User: The target is the probable nicotinate-nucleotide adenylyltransferase from Borreliaceae.

Target sequence: MRIAILGGTYNPVHIGHIFLAKEIEYLLNIDRVIFIPTCNPAHKLIDENVSVSNRIDMLKLALENEDKMFIDDCDIINGGITYTVDTISCVKKKYKNDKLFLIIGDDLFQNFDSWKDPQSIVSSVELVVAHRIYKERLKSSFKHIYIDNKIIPISSSEIRNRIVNGLPVSYLLPFGVLKYIKDNNLYVKKVNV

Starting binder: MTIEEKLEILKAYIGIADQEIVEDYVKDNKEFLSKKENKELLYKFLEGFKSEYLKKRVKEAAQ

The two are predicted to dock like this:
Amino acid sequence: MRIAILGGTYNPVHIGHIFLAKEIEYLLNIDRVIFIPTCNPAHKLIDENVSVSNRIDMLKLALENEDKMFIDDCDIINGGITYTVDTISCVKKKYKNDKLFLIIGDDLFQNFDSWKDPQSIVSSVELVVAHRIYKERLKSSFKHIYIDNKIIPISSSEIRNRIVNGLPVSYLLPFGVLKYIKDNNLYVKKVNV
Amino acid sequence: MTIEEKLEILKAYIGIADQEIVEDYVKDNKEFLSKKENKELLYKFLEGFKSEYLKKRVKEAAQ
Repeated sequence: MRIAILGGTYNPVHIGHIFLAKEIEYLLNIDRVIFIPTCNPAHKLIDENVSVSNRIDMLKLALENEDKMFIDDCDIINGGITYTVDTISCVKKKYKNDKLFLIIGDDLFQNFDSWKDPQSIVSSVELVVAHRIYKERLKSSFKHIYIDNKIIPISSSEIRNRIVNGLPVSYLLPFGVLKYIKDNNLYVKKVNV
Repeated sequence: MTIEEKLEILKAYIGIADQEIVEDYVKDNKEFLSKKENKELLYKFLEGFKSEYLKKRVKEAAQ
């Protein structure tokens, strides 16, 4: 099979993530897109009121009707900080006979030389650069391909900020995700004295 | 944690396929990183990276 790997915090998952995953399916003839949510980092907190379980639940809702999209727990099982080279090693054990595509945004590609064992990464998988920030293709000495994906220019950080301020988000979130956020009181202002 | 330990964690996050974890980590440590000594070390650390986008986003998150 042709399998795409999409890492991220998904805090929350949004329509931009699903849109990119569908572009990847089409442009690369992908059989499965696997979403790999990061574990809670070893530092004190990203956000105290949104757990790993909450992010996984929102992903499940977002992928509910997507027959080619799956959640993988390689980073969660590992705990703490998981380097991408180690995530790939874990995923390869599950998909030994499959072609793996690691999808990264061009925002991350600029620093790929600073990742742990970047040459090992490009030797193990097909590195695929998706447009997020730049219309033009960035240059690199690392083996890679670009996809000519369309972009929905939104971020989880923007969505979190809108929710905290009572601003509209329903059209930015997959079906059911907004209800989950409301039902679990996620992304609320912390009460200070 | 020391500034050196926090920068090692930040370096690790820069090598993960999610820019938002980098910015969230910096924001969570904003008070610590805003101290003059720590801010100078953060900026020196950032000079080791090529991406002007990354450096801009981290500096903004530390403000």

All structures and binding outcomes here are computed, not measured.

For the first round, do the binder mutations Ala12→Val and Asp18→Glu improve binding?

Model: No, predicted binding is worse, so the starting design remains the template. In it, Ala12 in the first helix rests against the target's Ile81 and Tyr83, while loop residue Asp18 fits against Gly8 and Thr9 and hydrogen-bonds to Thr9. The variant has no reliable pose. Either added bulk or glutamate's longer reach could be responsible.

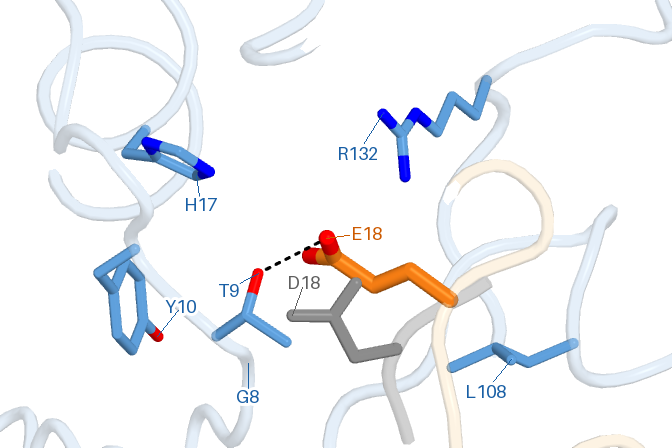
Asp18→Glu near the target's Gly8 and Thr9, with the old side chain gray, the new one orange and target residues blue. In every panel, a dashed line is a polar contact in that particular model; the text counts only contacts that most of the models share.

User: Is Ile16→Lys with Ala17→Met an improvement or a regression?

Model: A predicted improvement, and the new template. In the binder's loop, Ile16 only brushes the target, whereas Lys16 forms a salt bridge with Asp75 and a hydrogen bond to Thr82's backbone. Ala17 touches the target's Trp115, while the longer Met17 reaches Gly7 and Thr84. Charge pairing and fuller packing may both help, despite lost contacts at binder residues Tyr13, Ile21 and Lys50.

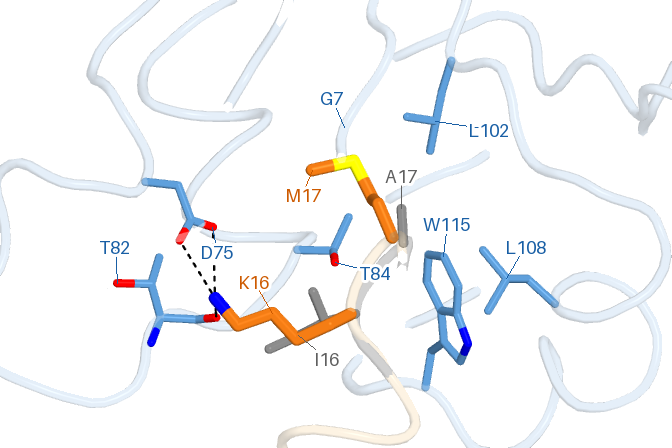
Ile16→Lys and Ala17→Met with the target's Gly7, Asp75, Thr82 and Thr84.

User: How do Tyr13→Lys and Leu54→Val affect the favourability of binding?

Model: It falls sharply in the prediction, leaving no dependable pose. The template's Tyr13 lies against the target's Pro41 and hydrogen-bonds to Ala42's backbone, and Leu54, in the fourth helix, touches Asn111. Losing the ring or shortening residue 54 could each cost packing.

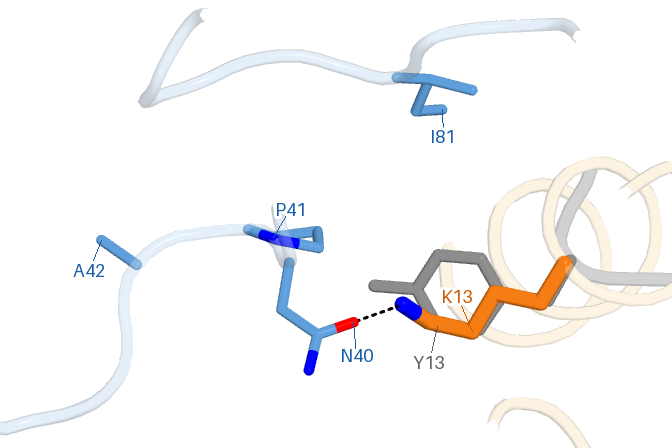
Tyr13→Lys near the target's Pro41 and Ala42.

User: Is the variant with Asp18→Glu and Leu54→Asp a stronger binder?

Model: No, it is predicted to be much weaker, with no settled pose. Glu18 may disturb the bonds to the target's Thr9, while Asp54 puts a charge where leucine meets Asn111. Their effects cannot be separated.

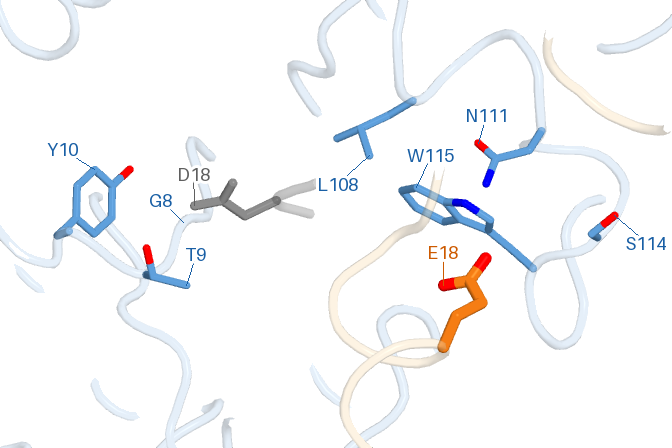
Asp18→Glu overlaid on the template's pose, near the target's Gly8 and Thr9.

User: Do Ala12→Val and Asp28→Asn make a weaker or stronger partner?

Model: Stronger, the prediction suggests, and both join the template. Val12 keeps alanine's contacts with the target's Ile81 and Tyr83. In the second helix, Asp28 only grazes the target's Lys44, but Asn28 nestles against Leu45 and Ile46 and hydrogen-bonds to their backbone. A neutral amide plausibly suits that greasy loop, though neither mutation is tested alone. Valine's tolerance here casts suspicion on Glu18 in round one.

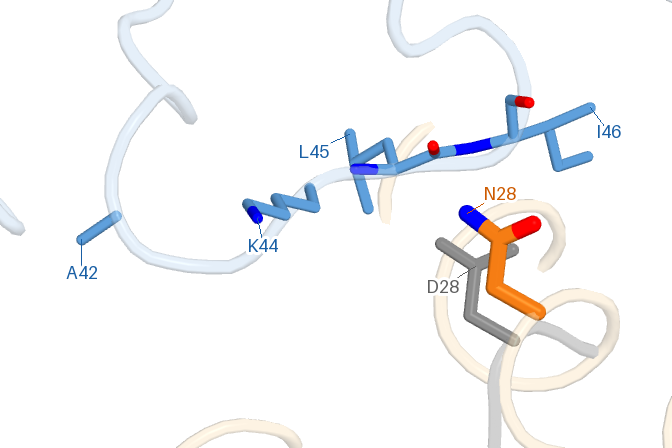
Asp28→Asn beside the target's Lys44, Leu45 and Ile46.

User: Would you expect Lys16→Gln and Glu20→His to loosen the binder's hold?

Model: Yes, the modelled hold loosens greatly, and the pose becomes uncertain. Glutamine lacks the charge that pairs Lys16 with the target's Asp75. Glu20, in the second helix, forms a salt bridge with the target's Arg160 and hydrogen-bonds to the backbone of Ser156 and Ser157, a role histidine probably fills poorly.

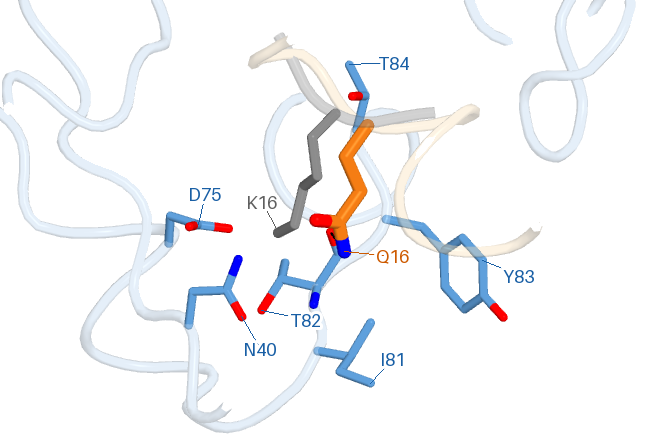
Lys16→Gln near the target's Asp75 and Thr82.

User: Does Asp18→Glu with Leu54→Gln make it bind better?

Model: No, computed binding is far worse, and no clear pose emerges. The template's contacts with the target's Thr9 and Asn111 are both at stake, though Glu18 is the recurring suspect.

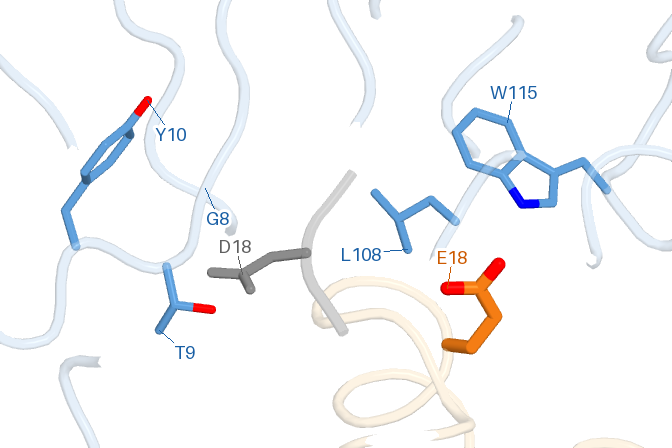
Asp18→Glu superimposed on the template's pose, beside the target's Thr9 and Tyr10.

User: Is Gly15→Ile with Tyr25→Met a step forward or back?

Model: A large predicted step back, without a trustworthy pose. Gly15 ends the first helix and hydrogen-bonds through its backbone to the target's Thr84, so a branched side chain may crowd that close approach. Met25 also removes the ring that rests on the target's Leu45.

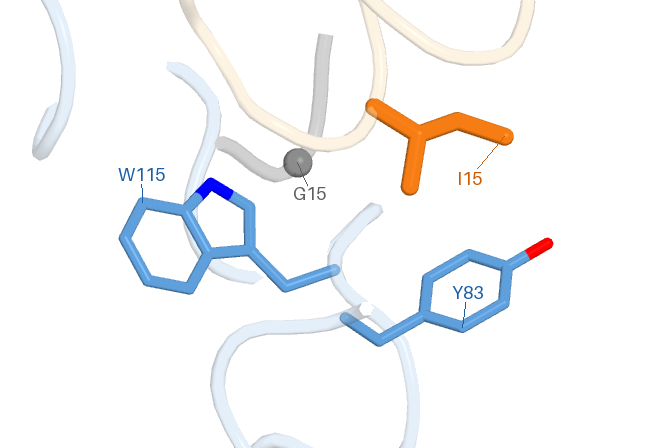
Gly15→Ile near the target's Tyr83 and Trp115.

User: What do Ile9→Ser and Glu20→His do to the favourability of binding?

Model: It drops steeply in the prediction, with no firm placement. Serine offers less surface than the first helix's Ile9, which leans on the target's His43. His20 again gives up the negative charge facing Arg160. Either loss could matter.

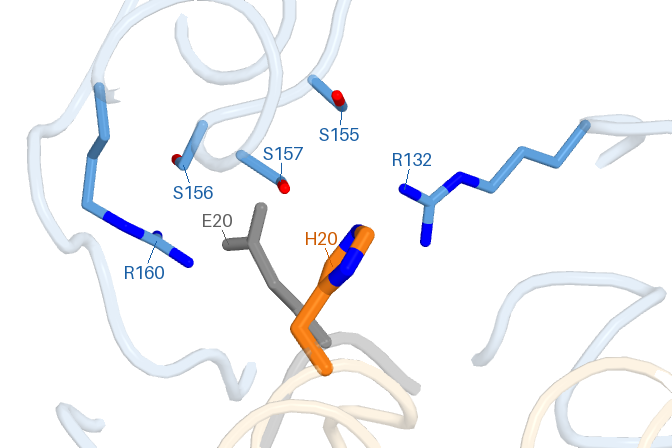
Glu20→His near the target's Ser156, Ser157 and Arg160.

User: Do Phe49→Tyr and Leu54→Gln give a stronger binder?

Model: Yes, it is predicted to be stronger and becomes the template. Loop residue Tyr49 keeps phenylalanine's contact with the target's Ser114 and adds Asn111. Where leucine simply touches Asn111, Gln54 hydrogen-bonds to it and also meets Asp107 and Leu108. The binder's Lys50 and Ser51 gain backbone bonds to Asn111 and Met17 reaches Leu102, although Ser51 lets go of Gln110. Polar groups seem to suit this patch, but the credit belongs to the pair. Gln54 also appears in round seven, which further implicates Glu18 there.

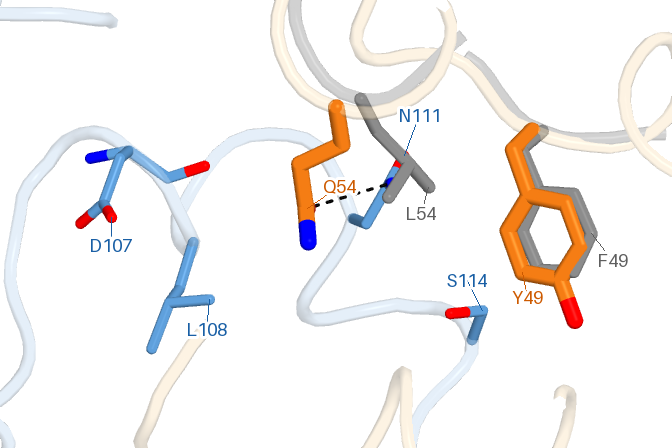
Phe49→Tyr and Leu54→Gln with the target's Asp107, Leu108, Asn111 and Ser114.

User: With Ile14→Gly and Glu20→Leu, is it a weaker or stronger partner?

Model: Much weaker, by the prediction, and its pose is unresolved. Leucine's side chain can neither pair with the target's Arg160 nor hydrogen-bond to the serines. Ile14 bonds to the target's Trp115 through its backbone, which glycine retains but may make too flexible.

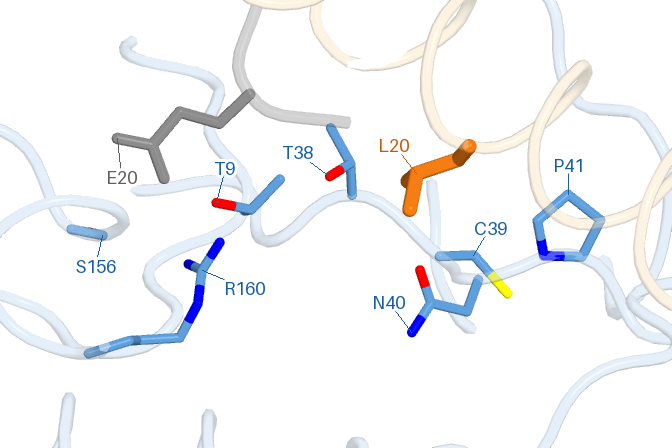
Glu20→Leu laid onto the template's pose, with the target's Thr9, Ser156 and Arg160.

User: Would Asp18→Glu and Gln63→Ser loosen the hold?

Model: Yes, the expected hold is far looser, with no convincing pose. Gln63, the binder's last residue, has no lasting target contact. The likelier cause is Glu18, whose extra methylene may push the carboxylate out of register with the target's Thr9.

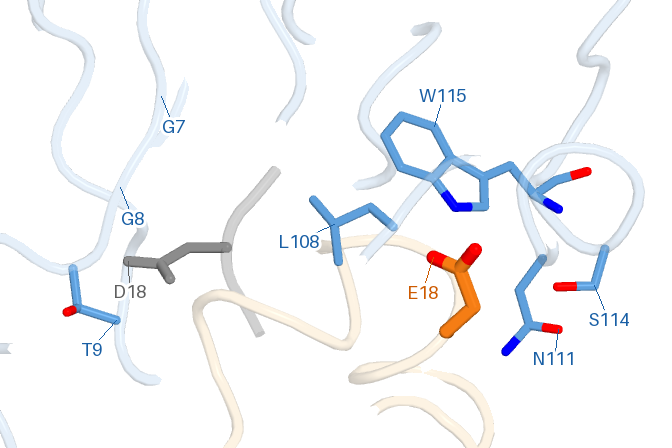
Asp18→Glu placed on the template's pose, near the target's Gly7, Gly8 and Thr9.

User: Do Met1→Leu and Glu20→Arg improve binding?

Model: No, predicted binding falls a long way, and the pose is unreliable. Met1 only skims the target's His43 and Leu45. Arg20 is the more probable cause, since it swaps the acid facing the target's Arg160 for a like charge.

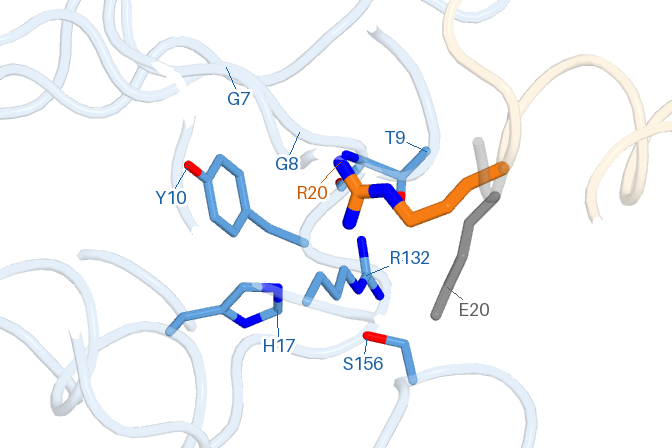
Glu20→Arg overlaid on the template's pose, with the target's Thr9, Arg132 and Ser156.

User: Is Asp18→Glu with Gln19→Met an improvement or a regression?

Model: A large predicted regression, without a well-defined pose. Gln19, in the second helix, makes only glancing contact with the target's Asp107 and Leu108, so disruption at Thr9 again seems more likely.

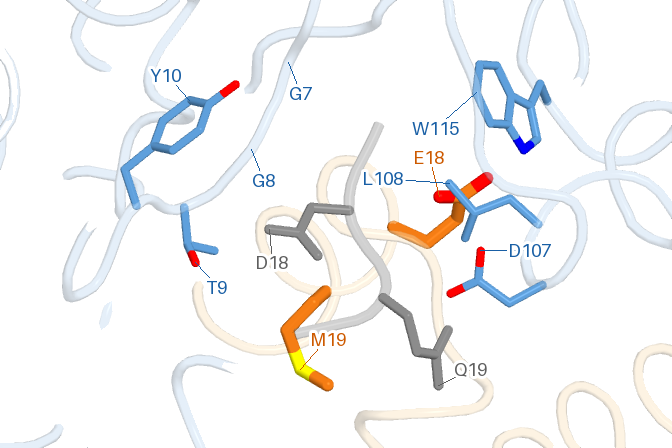
Asp18→Glu and Gln19→Met on the template's pose, near the target's Thr9, Asp107 and Leu108.

User: How do Asp18→Glu and Lys56→Glu affect the favourability of binding?

Model: It goes down heavily in the prediction, and no pose is dependable. Lys56, in the fourth helix, has no persistent target contact. Its charge reversal could act indirectly, but every Glu18 variant fares worse, suggesting that side-chain length matters at the target's Thr9.

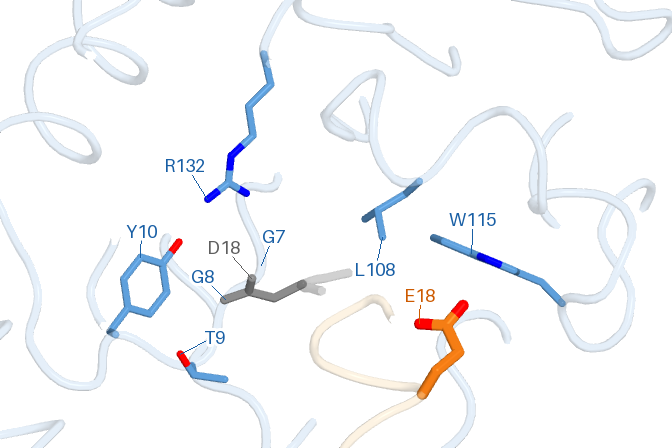
Asp18→Glu superimposed on the template's pose, beside the target's Gly8, Thr9 and Tyr10.

User: Which design comes out best, and what does this target want?

Model: The round ten template, carrying Ala12→Val, Ile16→Lys, Ala17→Met, Asp28→Asn, Phe49→Tyr and Leu54→Gln. It has a confidently modelled interface and is predicted to bind far better than the start.

Its sequence: MTIEEKLEILKVYIGKMDQEIVEDYVKNNKEFLSKKENKELLYKFLEGYKSEYQKKRVKEAAQ

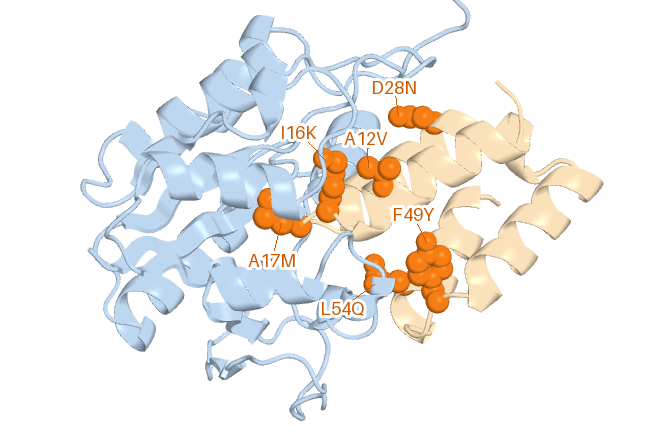
The final complex, with the target pale blue, the binder pale orange and side chains that differ from the start as orange spheres.

The predictions favor a short acid at binder position 18 for the target's Thr9, and glutamate at 20 for Ser156, Ser157 and Arg160, which Asp24 also pairs with. They favor lysine at 16 facing Asp75, a long hydrophobic side chain at 17 reaching Gly7, Thr84 and Leu102, and glycine at 15 beside Thr84. Around these, they favor compact hydrophobic packing at 12, a neutral amide at 28 against Ile46, and tyrosine at 49 with glutamine at 54 around Asn111.

They argue most consistently against lengthening Asp18 or removing Glu20's negative charge. Adding bulk at 15, neutralizing 16, or giving up the larger hydrophobic and aromatic side chains at 9, 13, 14 and 25 also looks risky, though each is seen only alongside another mutation.